# Fitting a nanobody to an anti-sigma factor antagonist

How does a binder grip a surface where greasy side chains lie beside charged ones? It has to cover the nonpolar atoms without leaving polar groups cut off from both water and a partner. That is the problem our target, an anti-sigma factor antagonist from Pseudomonadota, poses for a 122-residue nanobody. All structures here are modelled, so read every effect on binding as a prediction rather than a measurement.

Target sequence: MRKAENMQWSSTEQQGCVVASPDGRVDEATAEAFTEHLAASVTMAADSPGKKLIVDFAGLDYMSSRGLRALTLAKRQADAAGVAMALARPNEVMREILAISRYDKLFAVTDSIEAAI

Starting nanobody: ELQLVESGGGLVQAGGSLTVSCAASGFTISGYLMGWSRQAPGKERELVAGIFDDGVIGYADTVKGRFTISRDNAKNTLYLQMNSLKPEDTAMYYCARLSGRRSRPRSGKIYWGQGTQVTVSG

Predicted structure:
């Protein structure tokens, strides 16, 4: 059985888009699980009518450099599958992490899930 | 008990260089994402440089190539070396502790120092 207790992950469909909602922190202990969940979410979005994955950051308190790498890997997978990716609802810390790492140039970043649809 | 004390600010001519430093106490900076923010009058605070606990470094586009963030873990001190300074770099510069792997602040709270003023003339 895989280690799953370090991060909560839920997903739903909204207007044909997959909305993934991680909760917790992306650090050394959770980065592998984060990578796996993102990959699965891209696959799910590729099979959805909207072909879009929205990652809802509202439950994320922190992301390490390894978490940022996971986003890059997911972006490559999404591009190859014709899936658009957006990041919704980052808190103040997450906005700064995305900005200083220049990941706000790789992804649409929105204040609401609705704006990402 | 957490303290971040910035120093080294001052008046400098355009094109000049300045290094600001941040002495941290109450925690070990190597366990955290540390950074430098600045706030000019009438503007929003902007994180201009960050260094992750694993040493990965990021810069805002406005300072990339001109500013260098570094840390000395033995002295528990963060530095920002600023070269080719422009009047637009005039601001209060704040040391920031974002978040670390050991702690789980649920609000995503950023801790700031009191700041050190950098003024670029000309």
């Amino acid at each position: 059985m895989r280690k799953a207790e370090n991060m909560q992950w839920s997903s739903t469909e909204q207007q044909g888009c997959v909305v993934a909602s991680p909760d917790g922190r992306v650090d050394e202990a959770t980065a592998e699980a984060f990578t796996e969940h993102l990959a699965a979410s891209v696959t799910m979005a590729a099979d959805s009518p909207g072909k879009k994955l929205i990652v809802d950051f509202a439950g994320l308190d922190y992301m390490s450099s390894r978490g940022l790498r996971a986003l890059t890997l997911a972006k490559r997978q999404a591009d190859a599958a014709g899936v658009a990716m957006a990041l919704a609802r980052p808190n103040e810390v997450m906005r700064e992490i995305l900005a200083i790492s220049r990941y706000d140039k790789l992804f649409a970043v929105t204040d609401s899930i609705e704006a990402a649809i | 008990e957490l303290q971040l004390v910035e120093s080294g600010g001052g008046l400098v001519q355009a094109g000049g260089s300045l290094t600001v430093s941040c002495a941290a106490s109450g925690f070990t900076i190597s366990g955290y994402l540390m950074g430098w923010s600045r706030q000019a009058p009438g503007k929003e605070r902007e994180l201009v440089a960050g260094i992750f606990d694993d040493g990965v470094i990021g810069y805002a586009d406005t300072v990339k190539g001109r500013f260098t963030i570094s840390r000395d873990n033995a002295k528990n001190t963060l530095y920002l070396q600023m070269n080719s300074l422009k009047p637009e770099d005039t601001a209060m510069y704040y040391c920031a502790r974002l978040s670390g792997r050991r702690s789980r602040p649920r609000s995503g709270k950023i801790y700031w120092g009191q700041g050190t003023q950098v003024t670029v003339s000309g």

Numbering runs sequentially along each chain, not by an antibody scheme. Each round mutates the working design, the best binder so far, and is judged against it. CDR1, CDR2 and CDR3 are the binder's recognition loops.

## Round 1: p.Asp53Arg

What happens to affinity when p.Asp53Arg enters CDR2? Predicted affinity holds about steady, and we keep aspartate.

Asp53 only grazes target Tyr62, while arginine brings a positive charge near target Arg25. We might expect repulsion, but perhaps water screens the two charges.

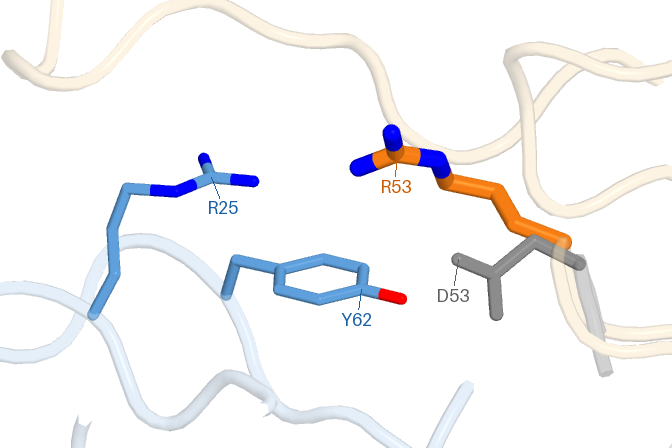
The p.Asp53Arg site, with the old side chain gray, the new one orange, and target Arg25 and Tyr62 blue. Only one of the repeated predictions is pictured each time, with dashes for its possible hydrogen bonds; some don't hold up in repeat predictions, and the text doesn't count them.

## Round 2: p.Asp54His, p.Gly100Gln and p.Arg101Tyr

How would binding shift if the binder took on p.Asp54His, p.Gly100Gln and p.Arg101Tyr? It is predicted to weaken sharply, so none is kept.

Beforehand, Asp54 in CDR2 hydrogen-bonds to target Ser65. In CDR3, Gly100 makes a backbone hydrogen bond to target Arg25, and Arg101 forms a salt bridge with target Glu28. Tyrosine cannot supply that charge, but the variant has no reliable pose and we cannot single out a culprit.

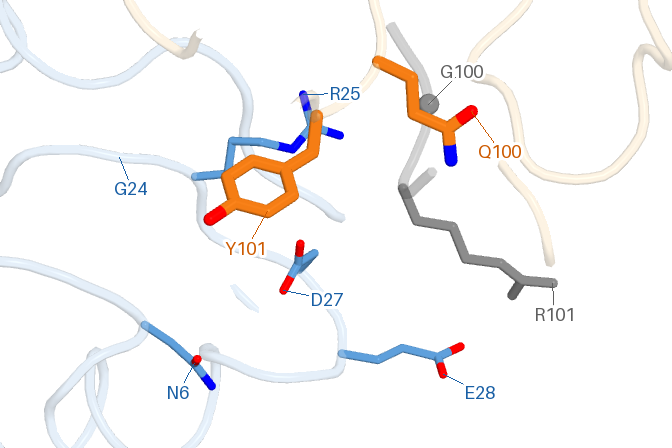
Mutations p.Arg101Tyr and p.Gly100Gln laid onto the earlier pose, near target Arg25, Asp27 and Glu28.

## Round 3: p.Val56Phe, p.Gly58Leu and p.Gly108Ser

A quick check on p.Val56Phe, p.Gly58Leu and p.Gly108Ser: gain, loss, or wash? A predicted gain, and all three join the working design.

In CDR2, Phe56 rests against target Ser65, as valine did. Gly58 scarcely reaches target Ile100, whereas leucine packs against both it and target Ser101. In CDR3, Ser108 replaces glycine's glancing contacts with a hydrogen bond to the backbone of target Asp61. Nonpolar burial and the new bond could each help, but the credit belongs to the set.

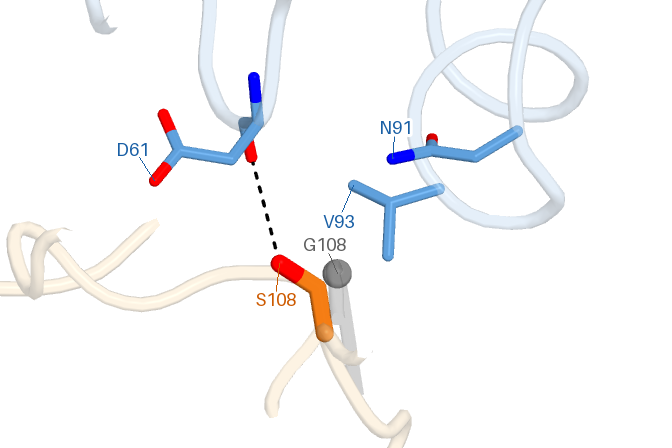
The p.Gly108Ser site with target Asp61, Asn91 and Val93.

## Round 4: p.Ser99Phe

Is p.Ser99Phe worth pursuing? Not for binding, which is predicted to be about unchanged, so serine stays.

Ser99 in CDR3 lies against target Tyr62. Phenylalanine keeps that contact and also reaches target Met63, Val93 and Ile97. These seem natural neighbours for a nonpolar ring, so the contacts do not explain the lack of benefit.

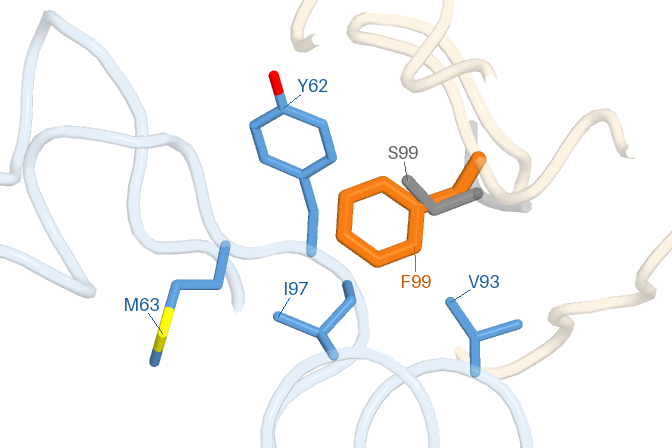
The p.Ser99Phe site with target Tyr62, Met63, Val93 and Ile97.

## Round 5: p.Gly100Tyr

If p.Gly100Tyr were made, would binding suffer? Yes, the prediction is that it would, and tyrosine is dropped.

In the current working design, Gly100 merely brushes target Tyr62. Tyr100 makes a backbone hydrogen bond to target Arg25, and binder Leu98 gains contact with target Glu96. Neither explains the loss, though the ring may be awkward for the loop to accommodate.

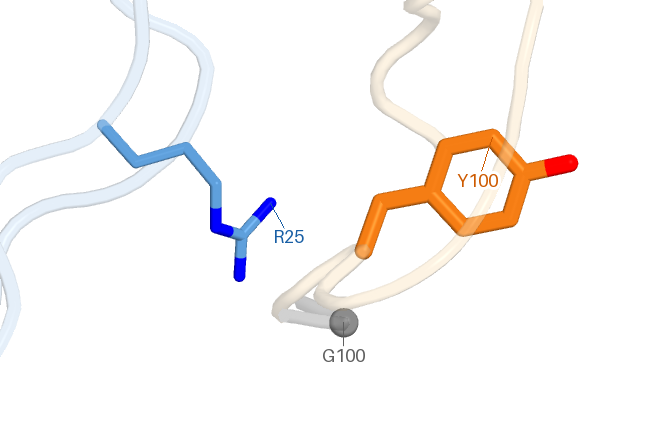
The p.Gly100Tyr site beside target Arg25.

## Round 6: p.Gly100Arg

Does p.Gly100Arg compromise binding relative to the working design? Yes, modelled binding is weaker, so we keep glycine.

Arginine also trades the light touch on target Tyr62 for a backbone hydrogen bond to target Arg25. Two chemically different large residues now give the same result, which suggests a problem of shape more than charge.

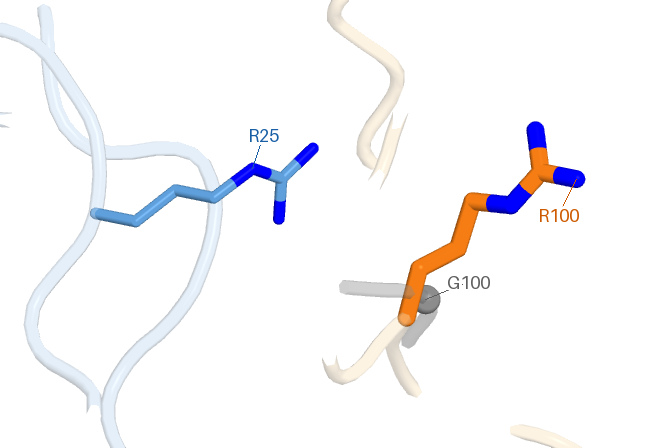
The p.Gly100Arg site beside target Arg25.

## Round 7: p.Gly100Pro

What happens to affinity when p.Gly100Pro is introduced? Predicted affinity rises, and proline is carried forward.

Pro100 makes the backbone hydrogen bond to target Arg25 too, but also packs against target Asp61 and Tyr62. Elsewhere, binder Leu33 gains contact with that tyrosine, and binder Arg102 approaches the like charge of target Arg25. Tyrosine and arginine offered the hydrogen bond without benefit, so proline's advantage probably lies in its compact packing and its ability to stiffen a loop.

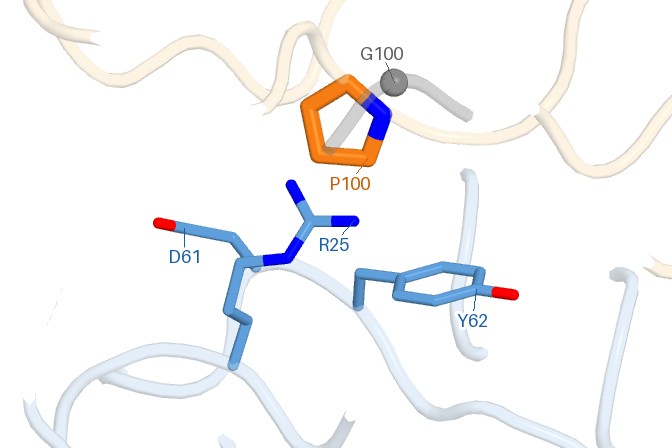
The p.Gly100Pro site with target Arg25, Asp61 and Tyr62.

## Round 8: p.Asp54Tyr, p.Pro100Lys and p.Arg106Leu

How would binding respond to p.Asp54Tyr, p.Pro100Lys and p.Arg106Leu? It is expected to weaken greatly, and the working design stands.

Tyr54 gives up the hydrogen bond to target Ser65, and Lys100 trades proline's contacts for a faint touch on target Arg25. Arg106 in CDR3 forms salt bridges with target Asp23 and Asp61 and hydrogen-bonds to the backbone of target Gly59, whereas uncharged leucine finds no lasting partner. The whole pose shifts, plausibly because several anchors go at once.

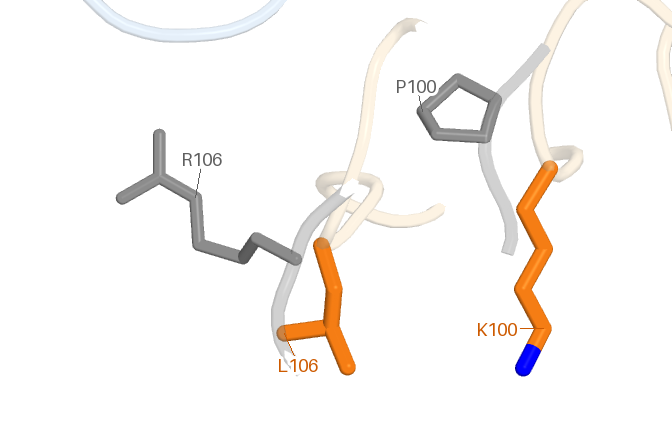
Mutations p.Arg106Leu and p.Pro100Lys, with the old binder laid onto the new pose.

## Round 9: p.Ser107Gly

Is p.Ser107Gly a gain, a loss, or a wash? Roughly a wash in the prediction, so serine remains.

Ser107 in CDR3 has no stable target contact, and glycine only skims target Asp61. Binder Ser108 gains packing against target Val93, while binder Arg106 loses its packing and salt bridge with target Asp61. These changes may offset each other.

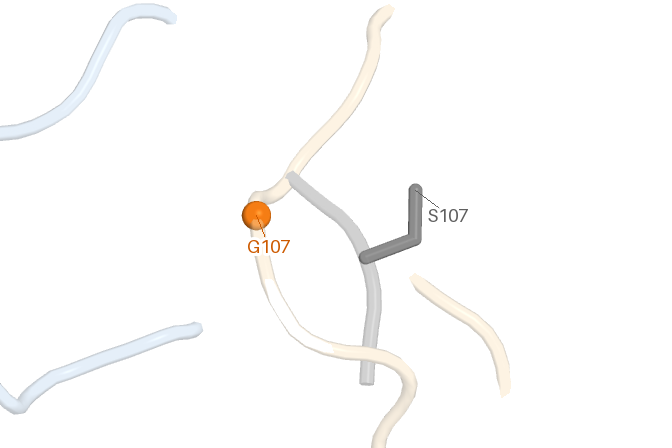
The p.Ser107Gly site, with the old binder laid onto the new pose.

## Round 10: p.Pro100Val

Is the p.Pro100Val variant worth pursuing? No, it is predicted to bind less well, and we keep proline.

Valine retains the backbone hydrogen bond to target Arg25 but not the packing against target Asp61 and Tyr62. Binder Asp53 gains a hydrogen bond to that tyrosine, but binder Leu33 loses contact with it, and binder Arg106 loses its salt bridge to target Asp23. Since valine is similar in size, proline's closed ring seems to matter.

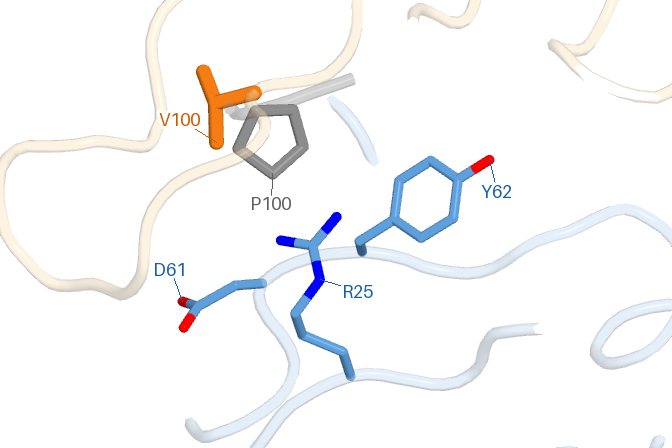
The p.Pro100Val site with target Arg25, Asp61 and Tyr62.

## Round 11: p.Ile110His

Would binding suffer with p.Ile110His? Yes, computed binding weakens, so isoleucine stays.

Ile110 in CDR3 lies against target Glu92 and Val93, and histidine keeps only the valine contact. Packing is also lost between binder Pro100 and target Tyr62, and between binder Arg106 and target Asp61. A flat, polar ring may seat the loop less well than a branched hydrocarbon.

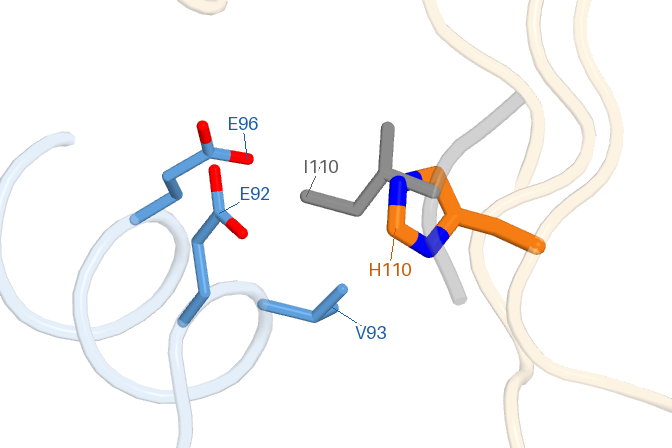
The p.Ile110His site with target Glu92, Val93 and Glu96.

## Round 12: p.Phe52Tyr, p.Leu58Phe and p.Arg102Tyr

Do p.Phe52Tyr, p.Leu58Phe and p.Arg102Tyr compromise binding? Yes, the predicted loss is severe, and all are discarded.

In the working design, Phe52 sits against target Ser64, Ser65 and Leu68, Leu58 meets target Ile100 and Ser101, and Arg102 lies near target Arg25. An added hydroxyl and a larger ring might crowd CDR2, outweighing any relief of charge repulsion. With no dependable pose for the variant, that remains a guess.

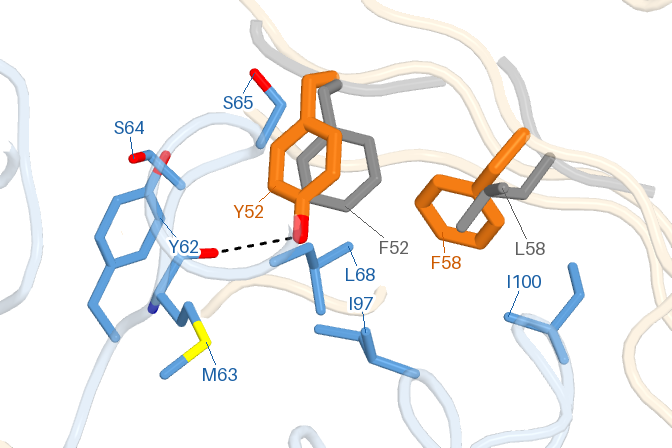
Mutations p.Phe52Tyr and p.Leu58Phe, with target residues including Ser64, Ser65, Leu68 and Ile100.

## Round 13: p.Leu98Tyr, p.Pro100Val and p.Ser103Gly

What happens to affinity when CDR3 receives p.Leu98Tyr, p.Pro100Val and p.Ser103Gly? Predicted affinity falls steeply, so we keep none of them.

Beforehand, Leu98 grazes target Val93, Pro100 nestles against target Asp61 and Tyr62, and Ser103 makes a backbone hydrogen bond to target Glu5. The variant cannot be placed with confidence. Valine was unfavourable alone and probably contributes, but the other two effects are unresolved.

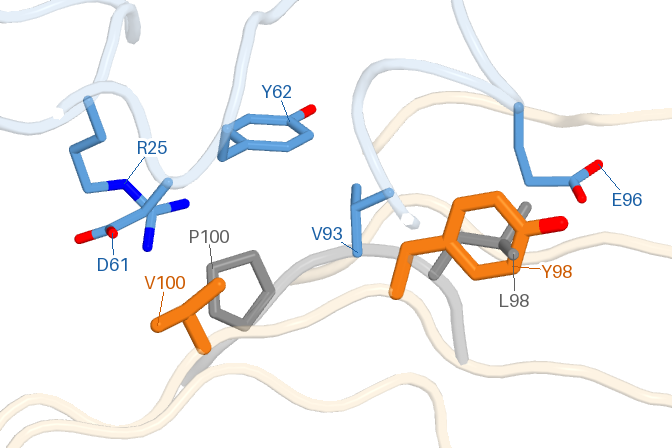
Mutations p.Pro100Val and p.Leu98Tyr laid onto the earlier pose, near target Arg25, Asp61, Tyr62, Val93 and Glu96.

## Round 14: p.Ser99Ala

How would binding shift with p.Ser99Ala? It is predicted to weaken, and serine is retained.

Alanine still touches target Tyr62, and binder Asp53 gains a hydrogen bond there, but binder Pro100 loses its packing against target Asp61 and Tyr62. Phenylalanine was tolerated in an earlier working design, so the missing hydroxyl may not be the whole story. Perhaps alanine is too small to support the neighbouring proline.

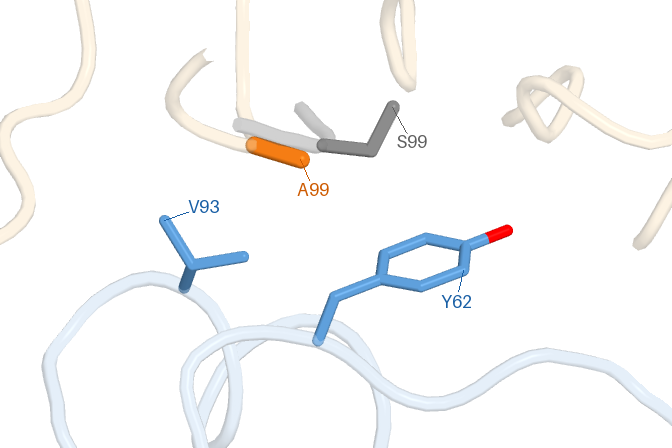
The p.Ser99Ala site with target Tyr62 and Val93.

## Round 15: p.Asp53Glu

What about p.Asp53Glu: gain, loss, or wash? A predicted gain, and glutamate enters the working design.

Where aspartate hardly reaches target Tyr62, glutamate both hydrogen-bonds to it and packs against it. The charge is unchanged, so the extra methylene probably brings the carboxylate within comfortable reach. Length alone seems insufficient, since arginine gave no benefit here.

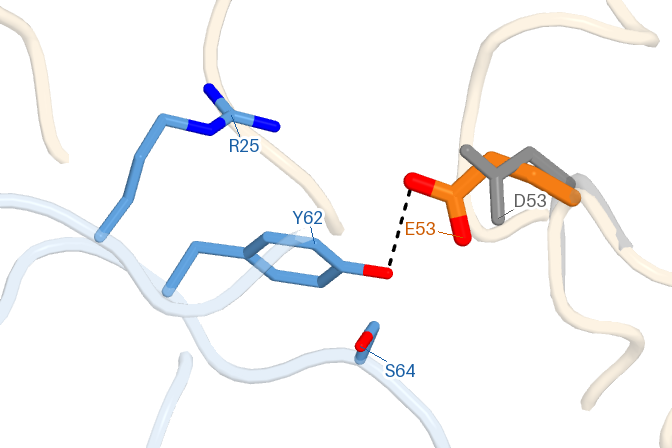
The p.Asp53Glu site with target Arg25, Tyr62 and Ser64.

## Round 16: p.Leu58Asn, p.Arg101Gln and p.Ile110Asn

Is a variant with p.Leu58Asn, p.Arg101Gln and p.Ile110Asn worth pursuing? No, its modelled binding is far weaker, and it is set aside.

Asn58 keeps target Ile100 but loses target Ser101, while Asn110 keeps target Glu92 but loses target Val93. Gln101 lacks the backbone hydrogen bond that Arg101 makes to target Arg25. Polar amides are probably poor substitutes for hydrocarbon packing, though we cannot apportion the damage.

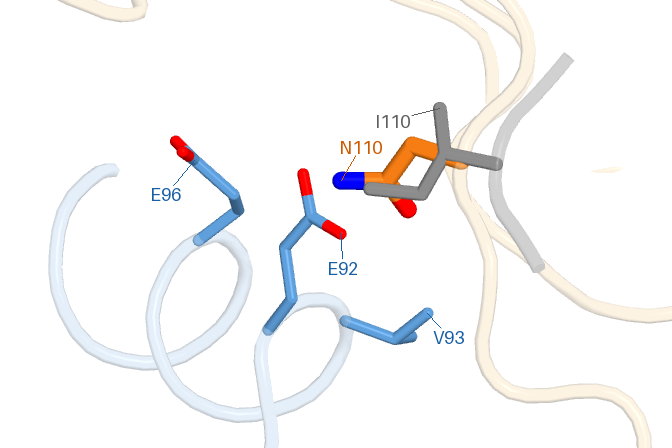
The p.Ile110Asn site with target Glu92, Val93 and Glu96.

## Round 17: p.Phe56Leu, p.Arg106Trp and p.Ile110Thr

If p.Phe56Leu, p.Arg106Trp and p.Ile110Thr were made, would binding suffer? Yes, it is predicted to suffer badly, so the working design is unchanged.

Leu56 still meets target Ser65, but Thr110 loses target Glu92 and only brushes target Val93. Trp106 lies against target Asn6, Arg25 and Asp61 without replacing arginine's salt bridges, and binder Pro100 loses its hydrogen bond to target Arg25. Lost charge pairing and thinner packing may both contribute.

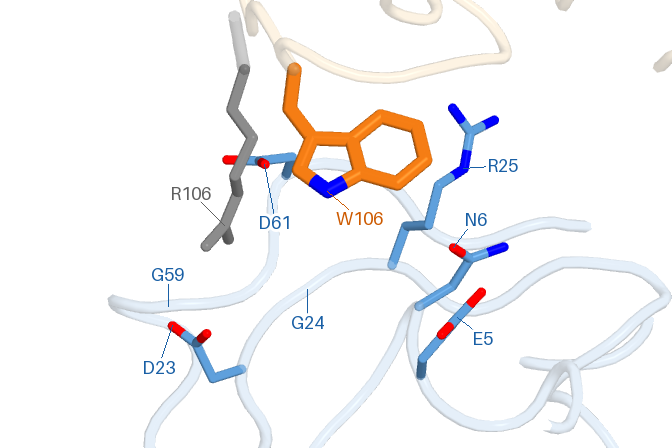
The p.Arg106Trp site, with target residues including Asn6, Asp23, Arg25 and Asp61.

## The resulting design

The best design overall comes from round 15 and carries p.Asp53Glu, p.Val56Phe, p.Gly58Leu, p.Gly100Pro and p.Gly108Ser. It is predicted to bind far better than the starting nanobody, with a confidently modelled interface.

Final sequence: ELQLVESGGGLVQAGGSLTVSCAASGFTISGYLMGWSRQAPGKERELVAGIFEDGFILYADTVKGRFTISRDNAKNTLYLQMNSLKPEDTAMYYCARLSPRRSRPRSSKIYWGQGTQVTVSG

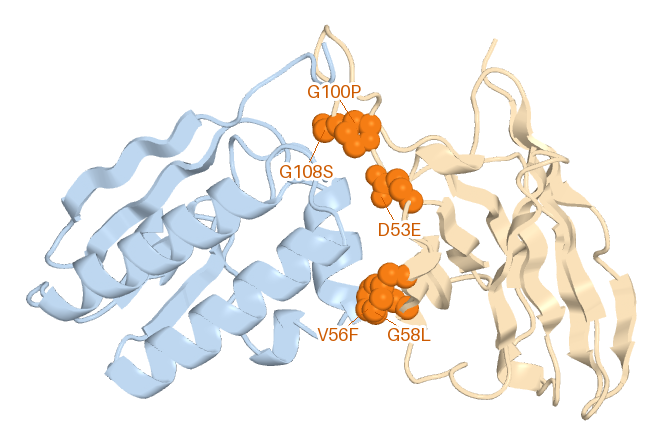
The whole final complex, with the target pale blue, the binder pale orange and the mutated side chains as orange spheres.

## What does this target want from a binder?

The predictions favor surrounding target Tyr62 with the binder's Leu33, Glu53, Ser99 and Pro100. Single mutations give the clearest support to glutamate's reach at 53 and proline's compact ring at 100.

Along the target's helices, they favor nonpolar binder side chains: Phe52 against Ser65 and Leu68, Phe56 against Ser65, Leu58 and framework Leu47 against Ile100, and Ile110 against Glu92 and Val93. Binder Phe56 and Leu58 arrived together with Ser108, which ends up against target Asn91, so their individual worth is uncertain.

The favored polar contacts pair binder Arg106 with target Asp23 and Asp61, binder Asp54 with target Ser65, and the binder's own framework Asp61 with target Arg102. Binder Pro100 and Arg101 add backbone hydrogen bonds to target Arg25.

In the binder, the predictions argue against tyrosine, arginine or valine at 100, alanine at 99, histidine at 110, and replacing several established anchors at once. Extra contact alone need not help, as Phe99 shows. They favor side chains that fit their own spot while leaving their neighbours' contacts intact.